Designing a minibinder against a Bacteroides DUF4252 protein

The starting design is a 75-residue minibinder with three helices, the first of which lies across a largely hydrophobic surface of its target, a DUF4252 domain-containing protein from Bacteroides. Every structure and binding effect described here is predicted by computation, not measured.

Target sequence, possibly one domain of the protein: MTKRYLYTLVLLFCANLCFAQHTLFDKYADKDNVTSIFITKKMFQMMPSVSTPGLNLENMKGKIESLHILTSEDKRIKESMKKDFTALMKKDYEELMRIKDENAKVNFYIKQKGNLISEMVMIADSTEDDFTVMRLLGSFTLKEMQEITKTPQKK

Starting binder: QLSSLSKKERRILGKAEMFLAFVALRSSLDDDDDDGEFSYDEKEEIAKEMYRLMKNGGSFDEMQAVVAAAKRRRQ

Predicted structure:
Amino acid sequence: MTKRYLYTLVLLFCANLCFAQHTLFDKYADKDNVTSIFITKKMFQMMPSVSTPGLNLENMKGKIESLHILTSEDKRIKESMKKDFTALMKKDYEELMRIKDENAKVNFYIKQKGNLISEMVMIADSTEDDFTVMRLLGSFTLKEMQEITKTPQKK
Amino acid sequence: QLSSLSKKERRILGKAEMFLAFVALRSSLDDDDDDGEFSYDEKEEIAKEMYRLMKNGGSFDEMQAVVAAAKRRRQ
Repeated sequence: MTKRYLYTLVLLFCANLCFAQHTLFDKYADKDNVTSIFITKKMFQMMPSVSTPGLNLENMKGKIESLHILTSEDKRIKESMKKDFTALMKKDYEELMRIKDENAKVNFYIKQKGNLISEMVMIADSTEDDFTVMRLLGSFTLKEMQEITKTPQKK
Repeated sequence: QLSSLSKKERRILGKAEMFLAFVALRSSLDDDDDDGEFSYDEKEEIAKEMYRLMKNGGSFDEMQAVVAAAKRRRQ
């Protein structure tokens, strides 16, 4: 009897941990003072060239599964997001780089699967701008990331 | 298409594009085919210069120039 209850508790606990990681973006995506942009692989493939000169996502469209962007100007939500996403990054992510100046702190994190990056997460905390969290899901190398700096005319 | 996005959504997407470009250019400092990686401190200083350009309205071409100049100095 006790072993069955223990297994049941462990299973419920494990399920909650998996949901917590998956649903953190969903938690904030549904809040009124949070702007959420979710772009699927199919939408990326349908998008024309982007507005930034010299930047081209064409070479990455087949390797990107989704891009999810959350942003907020609300002070209470920004504090909550910073706490929650920073805590999430400590679990399974490696910090790729950090940029800090007087008005902003930007951190980039990756999660790897073998030799490939499966996730990249950016957390941008700016006093002059929105608080932004971005999650790029896919299967790519750092070398493949360099391809987004090339124009479509190359092919 | 982009025409279906609000003005705010396009601005946010533009930020994401610039951050992706930033990561790609910064990452090219790690993937030097010859030898000699930039030191951690060198990479941080290059990244800070690129970020400052981006925040002050600098172009992607200016960020590329920073990276190119850094690579030339290592020849």

Residues belong to the binder unless marked as the target's. On helix 1, I12, F19, L20 and F22 cover the target's strands, while V23 and A24 reach its helical residues M145 and I148, respectively. R11 and K15 form salt bridges with the acidic loop around target D129. Y51 on helix 2 rests on target I99 and V106, and F60 on helix 3 meets target G54 and T149. Each variant is made from, and compared with, the best design so far, called the parent.

The first variant changes R to N at position 11 and S to F at position 28, and is predicted to be tolerated, with no real gain. N11 gives up the salt bridges to target D129 and D130, while F28 settles against target T149. K15 picks up a bridge to target D130, which may offset the loss. The parent stays.

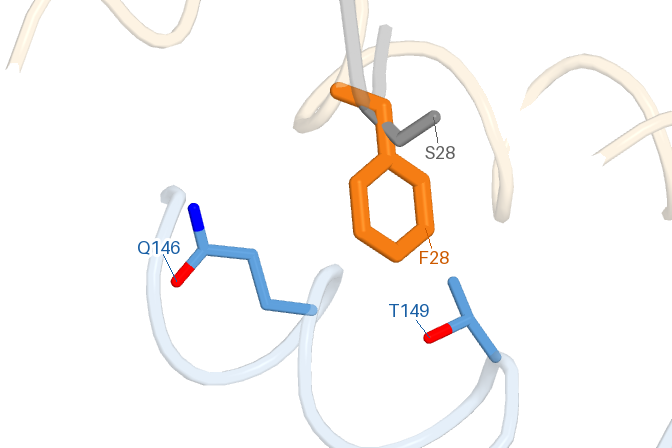
S to F at position 28, with the old side chain in gray, the new one in orange, and target Q146 and T149 in blue. These views use one predicted model apiece and draw its polar contacts as dashes; only those that persist from model to model count as bonds in the text.

With E to S at position 9 and L to I at position 20, the design comes out about level in the prediction. E9 has no steady contact to lose, and serine only grazes target I37. I20 trades leucine's packing on target L136 for light contact with target L57, M60, L136 and I148. This hydrophobic patch seems to accept either shape, and neither edit is kept.

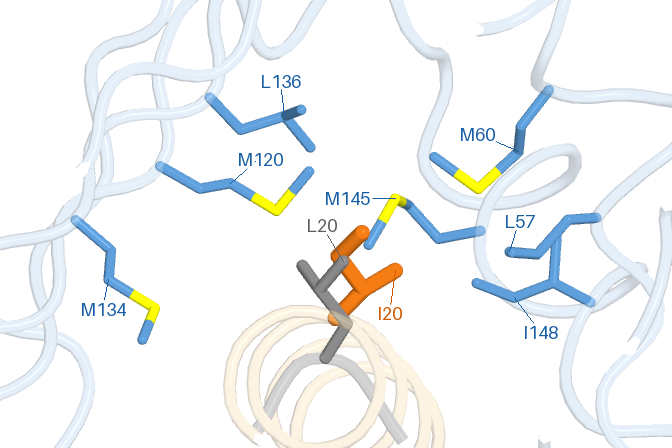
L to I at position 20, among target L57, M60, L136 and I148.

Changing I to Y at position 12 and F to R at position 22 gives a poorer predicted binder, which cannot be placed reliably on the target. In the parent, I12 lies on target I37, I69 and T71, and F22 on target M97 and I99. A bulky ring at the former site or a charge at the latter could spoil that fit.

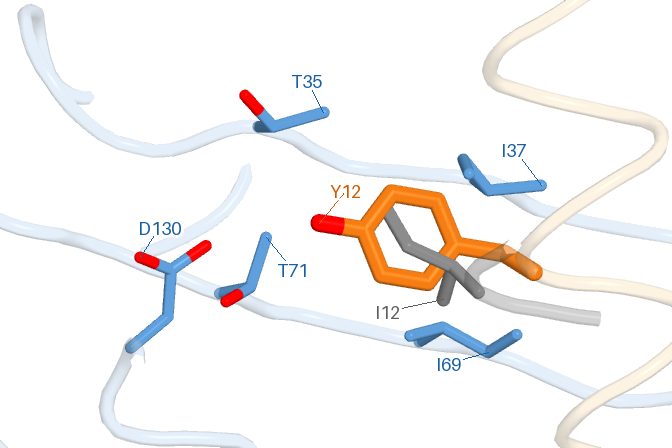
I to Y at position 12, near target I37, I69 and T71.

A variant with A to Q at position 24 and Y to R at position 51 underperforms in silico. Its binding mode is uncertain. Because A24 sits against target I148, and Y51 against target I99 and V106, a plausible cause is that long polar side chains are brought onto nonpolar surfaces.

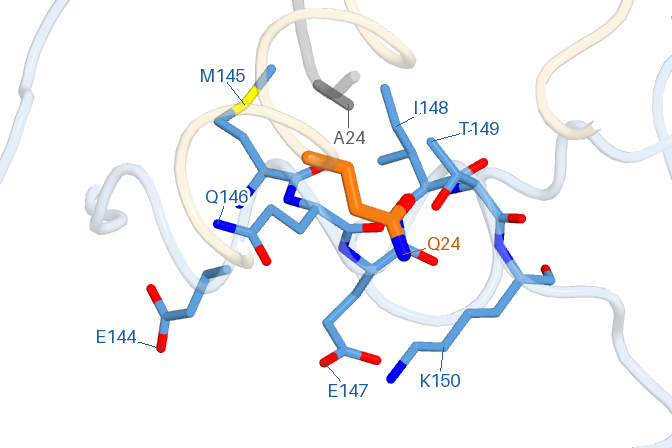
A to Q at position 24, with the variant laid onto the parent's pose near target M145, Q146 and I148.

The pairing of E to M at position 9 with R to I at position 26 is predicted to be neutral. M9 gains contact with target I37, and I26 leans on target M97 as arginine does, suggesting that this contact needs no positive charge. The starting design remains the parent.

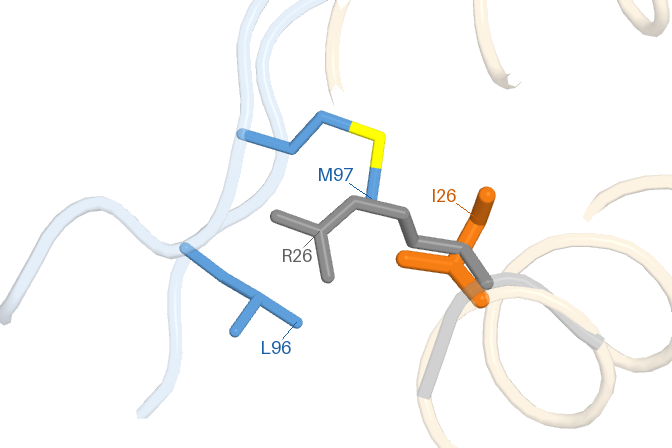
R to I at position 26, beside target L96 and M97.

Together, L to K at position 20 and Y to F at position 51 are predicted to weaken binding. No dependable pose emerges. Lysine puts a charge where leucine meets target L136, and burying an unpaired charge is usually costly. That seems the likelier cause, though the loss of the Y51 hydroxyl may also matter.

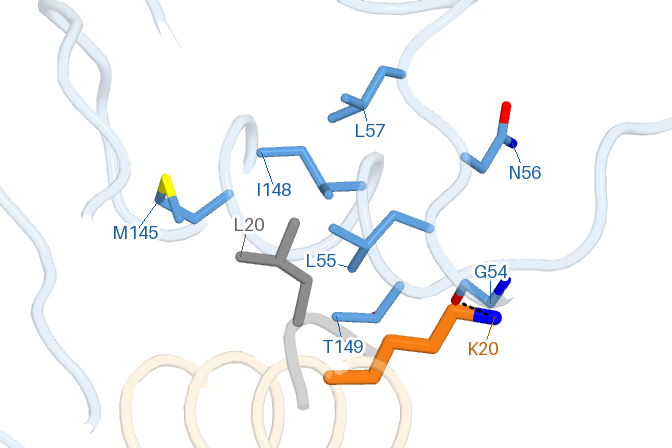
L to K at position 20, with target L55, L57, M145 and I148.

The variant carrying E to F at position 17 and F to L at position 60 comes out far ahead in the prediction. E17 hydrogen-bonds to target T52 and touches target L55, whereas F17 nestles among target F44, M47, T52, L55 and L57. An aromatic ring probably suits this mostly hydrophobic pocket much better than a carboxylate does. L60 retains target G54 and T149 and adds target L55, and elsewhere L2 reaches target M47 and A16 reaches target I69. The edits' separate shares are unknown, and both pass into the new parent.

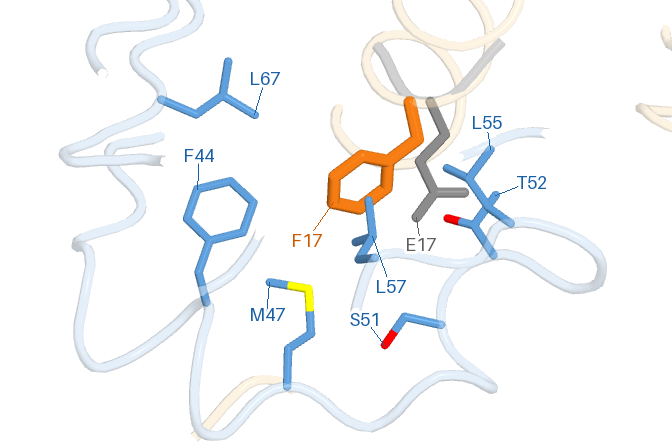
E to F at position 17, among target F44, M47, T52, L55 and L57.

Editing V to I at position 23 and R to K at position 26 is predicted to be severely damaging, and leaves the binder without a well-defined placement. V23 fits among target M97, F108 and M120, where there may be no room for an extra carbon. R26 also lies on target M97. Its earlier tolerance of isoleucine casts some suspicion on position 23, but does not clear the lysine.

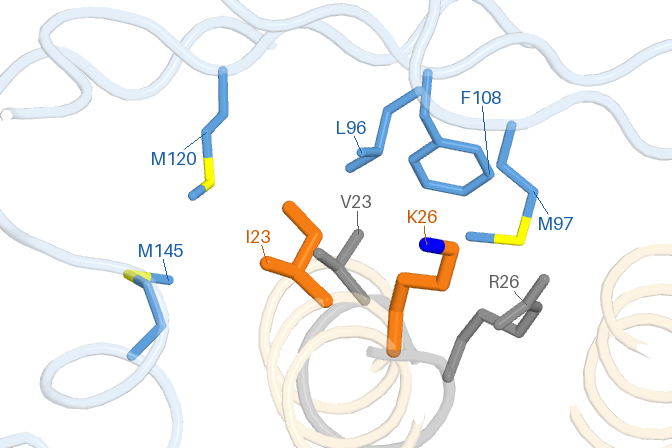
V to I at position 23 and R to K at position 26, with target M97, F108 and M120.

With L to M at position 13 and K to V at position 48, the design falls behind its parent in the prediction. M13 keeps leucine's contact with target I39, and position 48 still only skims the region of target K100. R52 gains a salt bridge to target D101, but F19 loses target V106, F22 loses target M97 and L60 loses target T149. The contacts at the edited sites do not explain these losses.

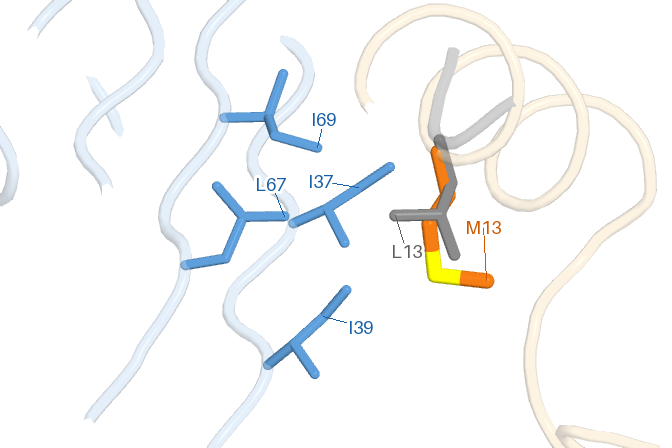
L to M at position 13, near target I37, I39, L67 and I69.

The combination of E to R at position 9 and L to M at position 20 underperforms in silico. Position 9 lies on target I37 before and after. L20 in this parent meets target M134 and M145, but methionine holds only the latter, and F19 loses target V106. The unbranched side chain may fill the space less well, and a new salt bridge from K15 to target D129 apparently does not compensate.

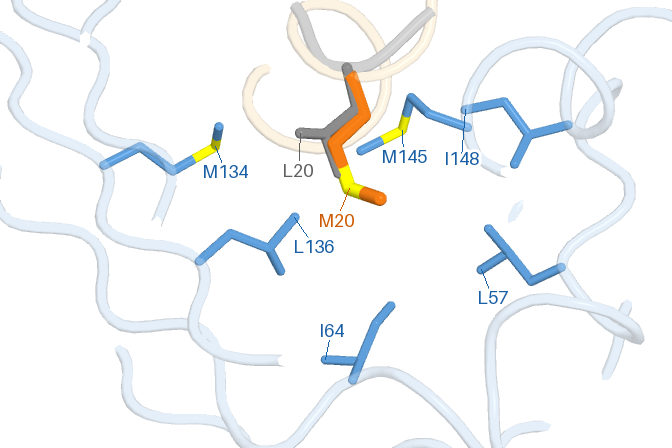
L to M at position 20, with target M134, L136 and M145.

Changing E to D at position 9 and R to P at position 26 is predicted to weaken binding greatly. The respective contacts with target I37 and M97 disappear and the binder shifts, separating F17 from target F44 and A16 from target I69. Proline lacks a backbone hydrogen-bond donor and may distort helix 1. New salt bridges from R11 to target E73, D129 and D130 do not rescue the variant.

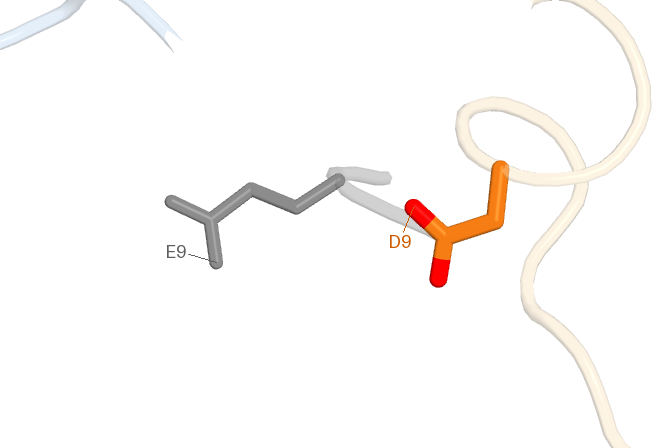
E to D at position 9, with the parent laid onto the new pose and no target residue near enough to draw.

A variant with A to M at position 47 and L to W at position 60 is a far poorer predicted binder. Locally, both side chains gain contact: M47 covers target M97 and I99, where alanine hardly reaches the latter, and W60 adds target P53 and a hydrogen bond to the backbone of target G54. However, L2, A16 and F17 lose target M47, I69 and F44, respectively. Extra bulk on the other helices may disturb the seating of helix 1.

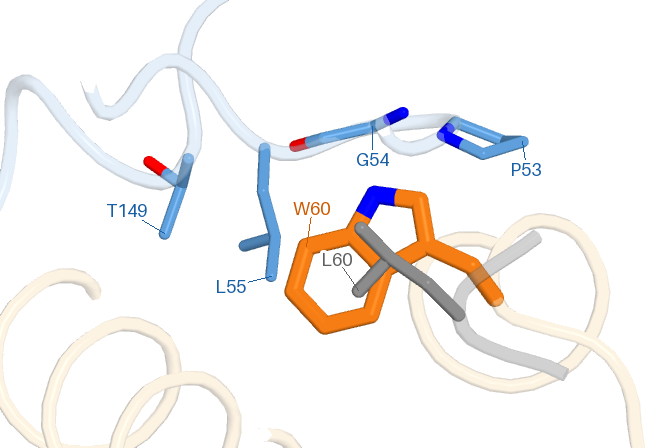
L to W at position 60, beside target P53, G54, L55 and T149.

Combining E to D at position 9 with F to V at position 17 puts the design far behind in the prediction. No reliable pose is found. Valine is probably too small to span the pocket around target F44, M47 and L57 as phenylalanine does, although the shorter aspartate may also forfeit the contact with target I37.

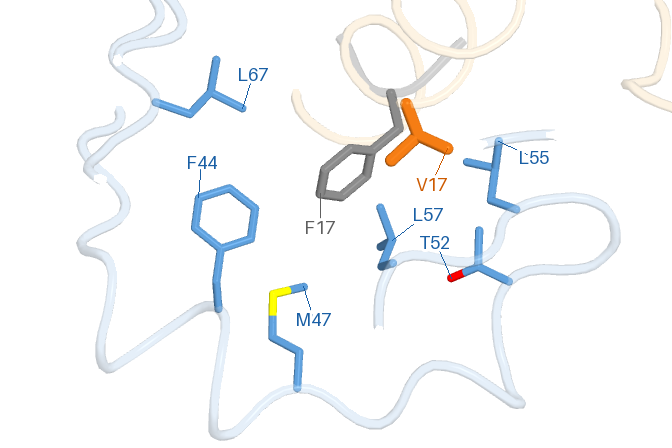
F to V at position 17, among target F44, M47, L55 and L57.

The edits S to D at position 27 and Y to T at position 51 are predicted to be highly damaging. S27 touches target L142 and hydrogen-bonds to target Q146, while D27, in a shifted pose, pairs with target K63 and T141. T51 keeps target I99 and V106 but lacks tyrosine's reach to target D101 and A104. Either the new charge or the missing ring could be displacing the binder.

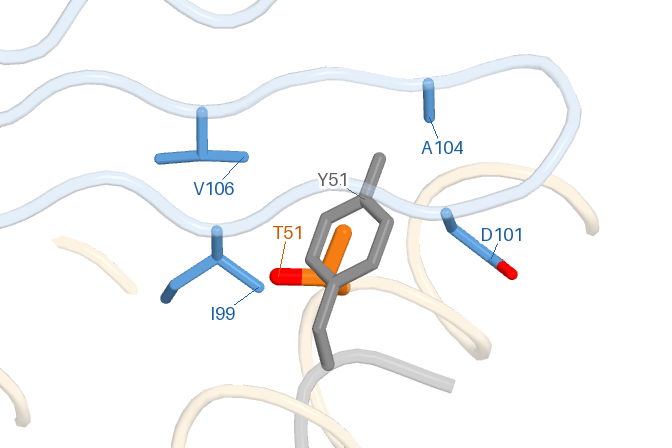
Y to T at position 51, with target I99, D101, A104 and V106.

The variant with F to L at position 22 and A to G at position 24 outperforms the parent in silico. L22 stays on target M97 and I99 but gives up target F108. G24 only brushes target M145 and Q146, where alanine presses on both and on target I148. Meanwhile L20 gains target L136, V23 gains target M145 and A47 gains target I99, so the smaller residues may let their neighbours settle closer. Both edits are carried forward in a new parent.

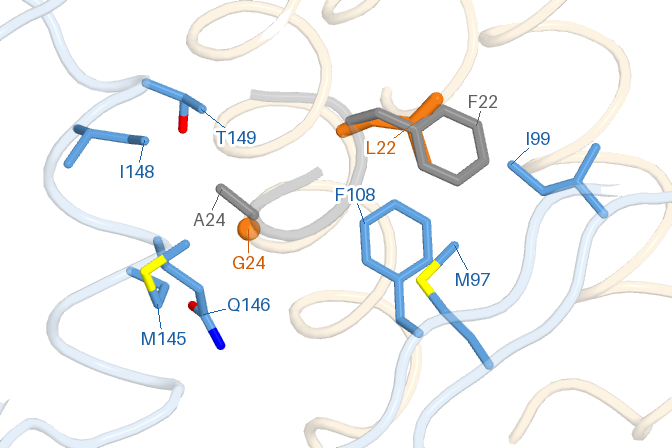
F to L at position 22 and A to G at position 24, with target M97, I99, F108, M145 and Q146.

Changing A to M at position 47 and R to K at position 52 yields a poorer predicted binder. M47 extends from target I99 to target M97, and K52 forms its salt bridge with target E102 in place of target D101. L22 loses target I99 and L20 loses target L136. Methionine may be crowding helix 1, which would fit its earlier appearance, but it is never tested alone. The parent is retained.

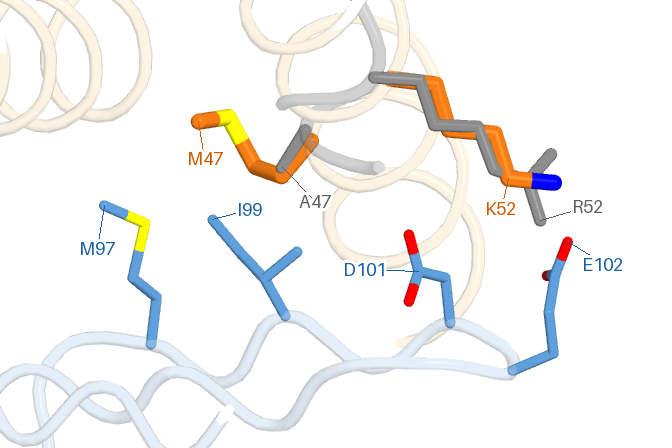
A to M at position 47 and R to K at position 52, near target M97, I99, D101 and E102.

The best design overall carries E to F at position 17, F to L at position 22, A to G at position 24 and F to L at position 60. It is a far better predicted binder than the start, and its interface is modelled with confidence.

Final binder: QLSSLSKKERRILGKAFMFLALVGLRSSLDDDDDDGEFSYDEKEEIAKEMYRLMKNGGSLDEMQAVVAAAKRRRQ

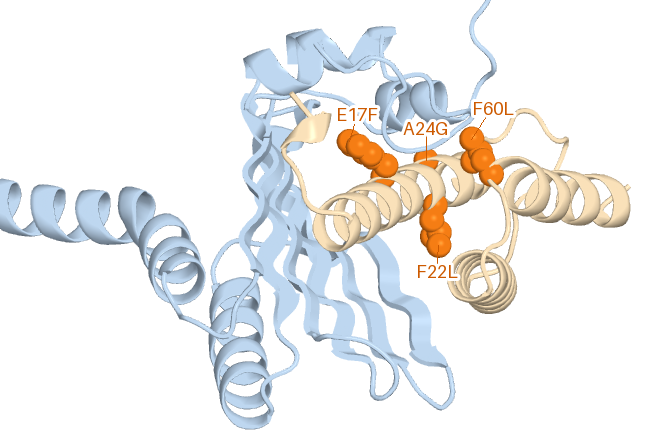
The final complex, with the target in pale blue, the binder in pale orange and the side chains that differ from the start as orange spheres.

For this target, the predictions favor a closely fitted hydrophobic face on helix 1. That means phenylalanine at position 17 for the pocket of target F44, M47, L55 and L57, with I12 and F19 on the strands, a branched aliphatic residue at position 20 and valine at position 23. They also favor modest size nearby: leucine at positions 22 and 60, glycine at 24 and alanine at 47. Y51 covers target I99 and V106, and polar contacts complete the interface, with K15 at target D129, S27 at target Q146, and R52 and K55 at target D101.

The predictions disfavor variants with a positive charge at position 20, 22 or 51, a small side chain at 17 or 51, proline at 26, or added bulk at 23, 24, 47 or 60. Since the edits all come in pairs, these single-position preferences are inferences. Across the variants, preserving the fit of helix 1 appears to matter more than adding salt bridges or local contacts.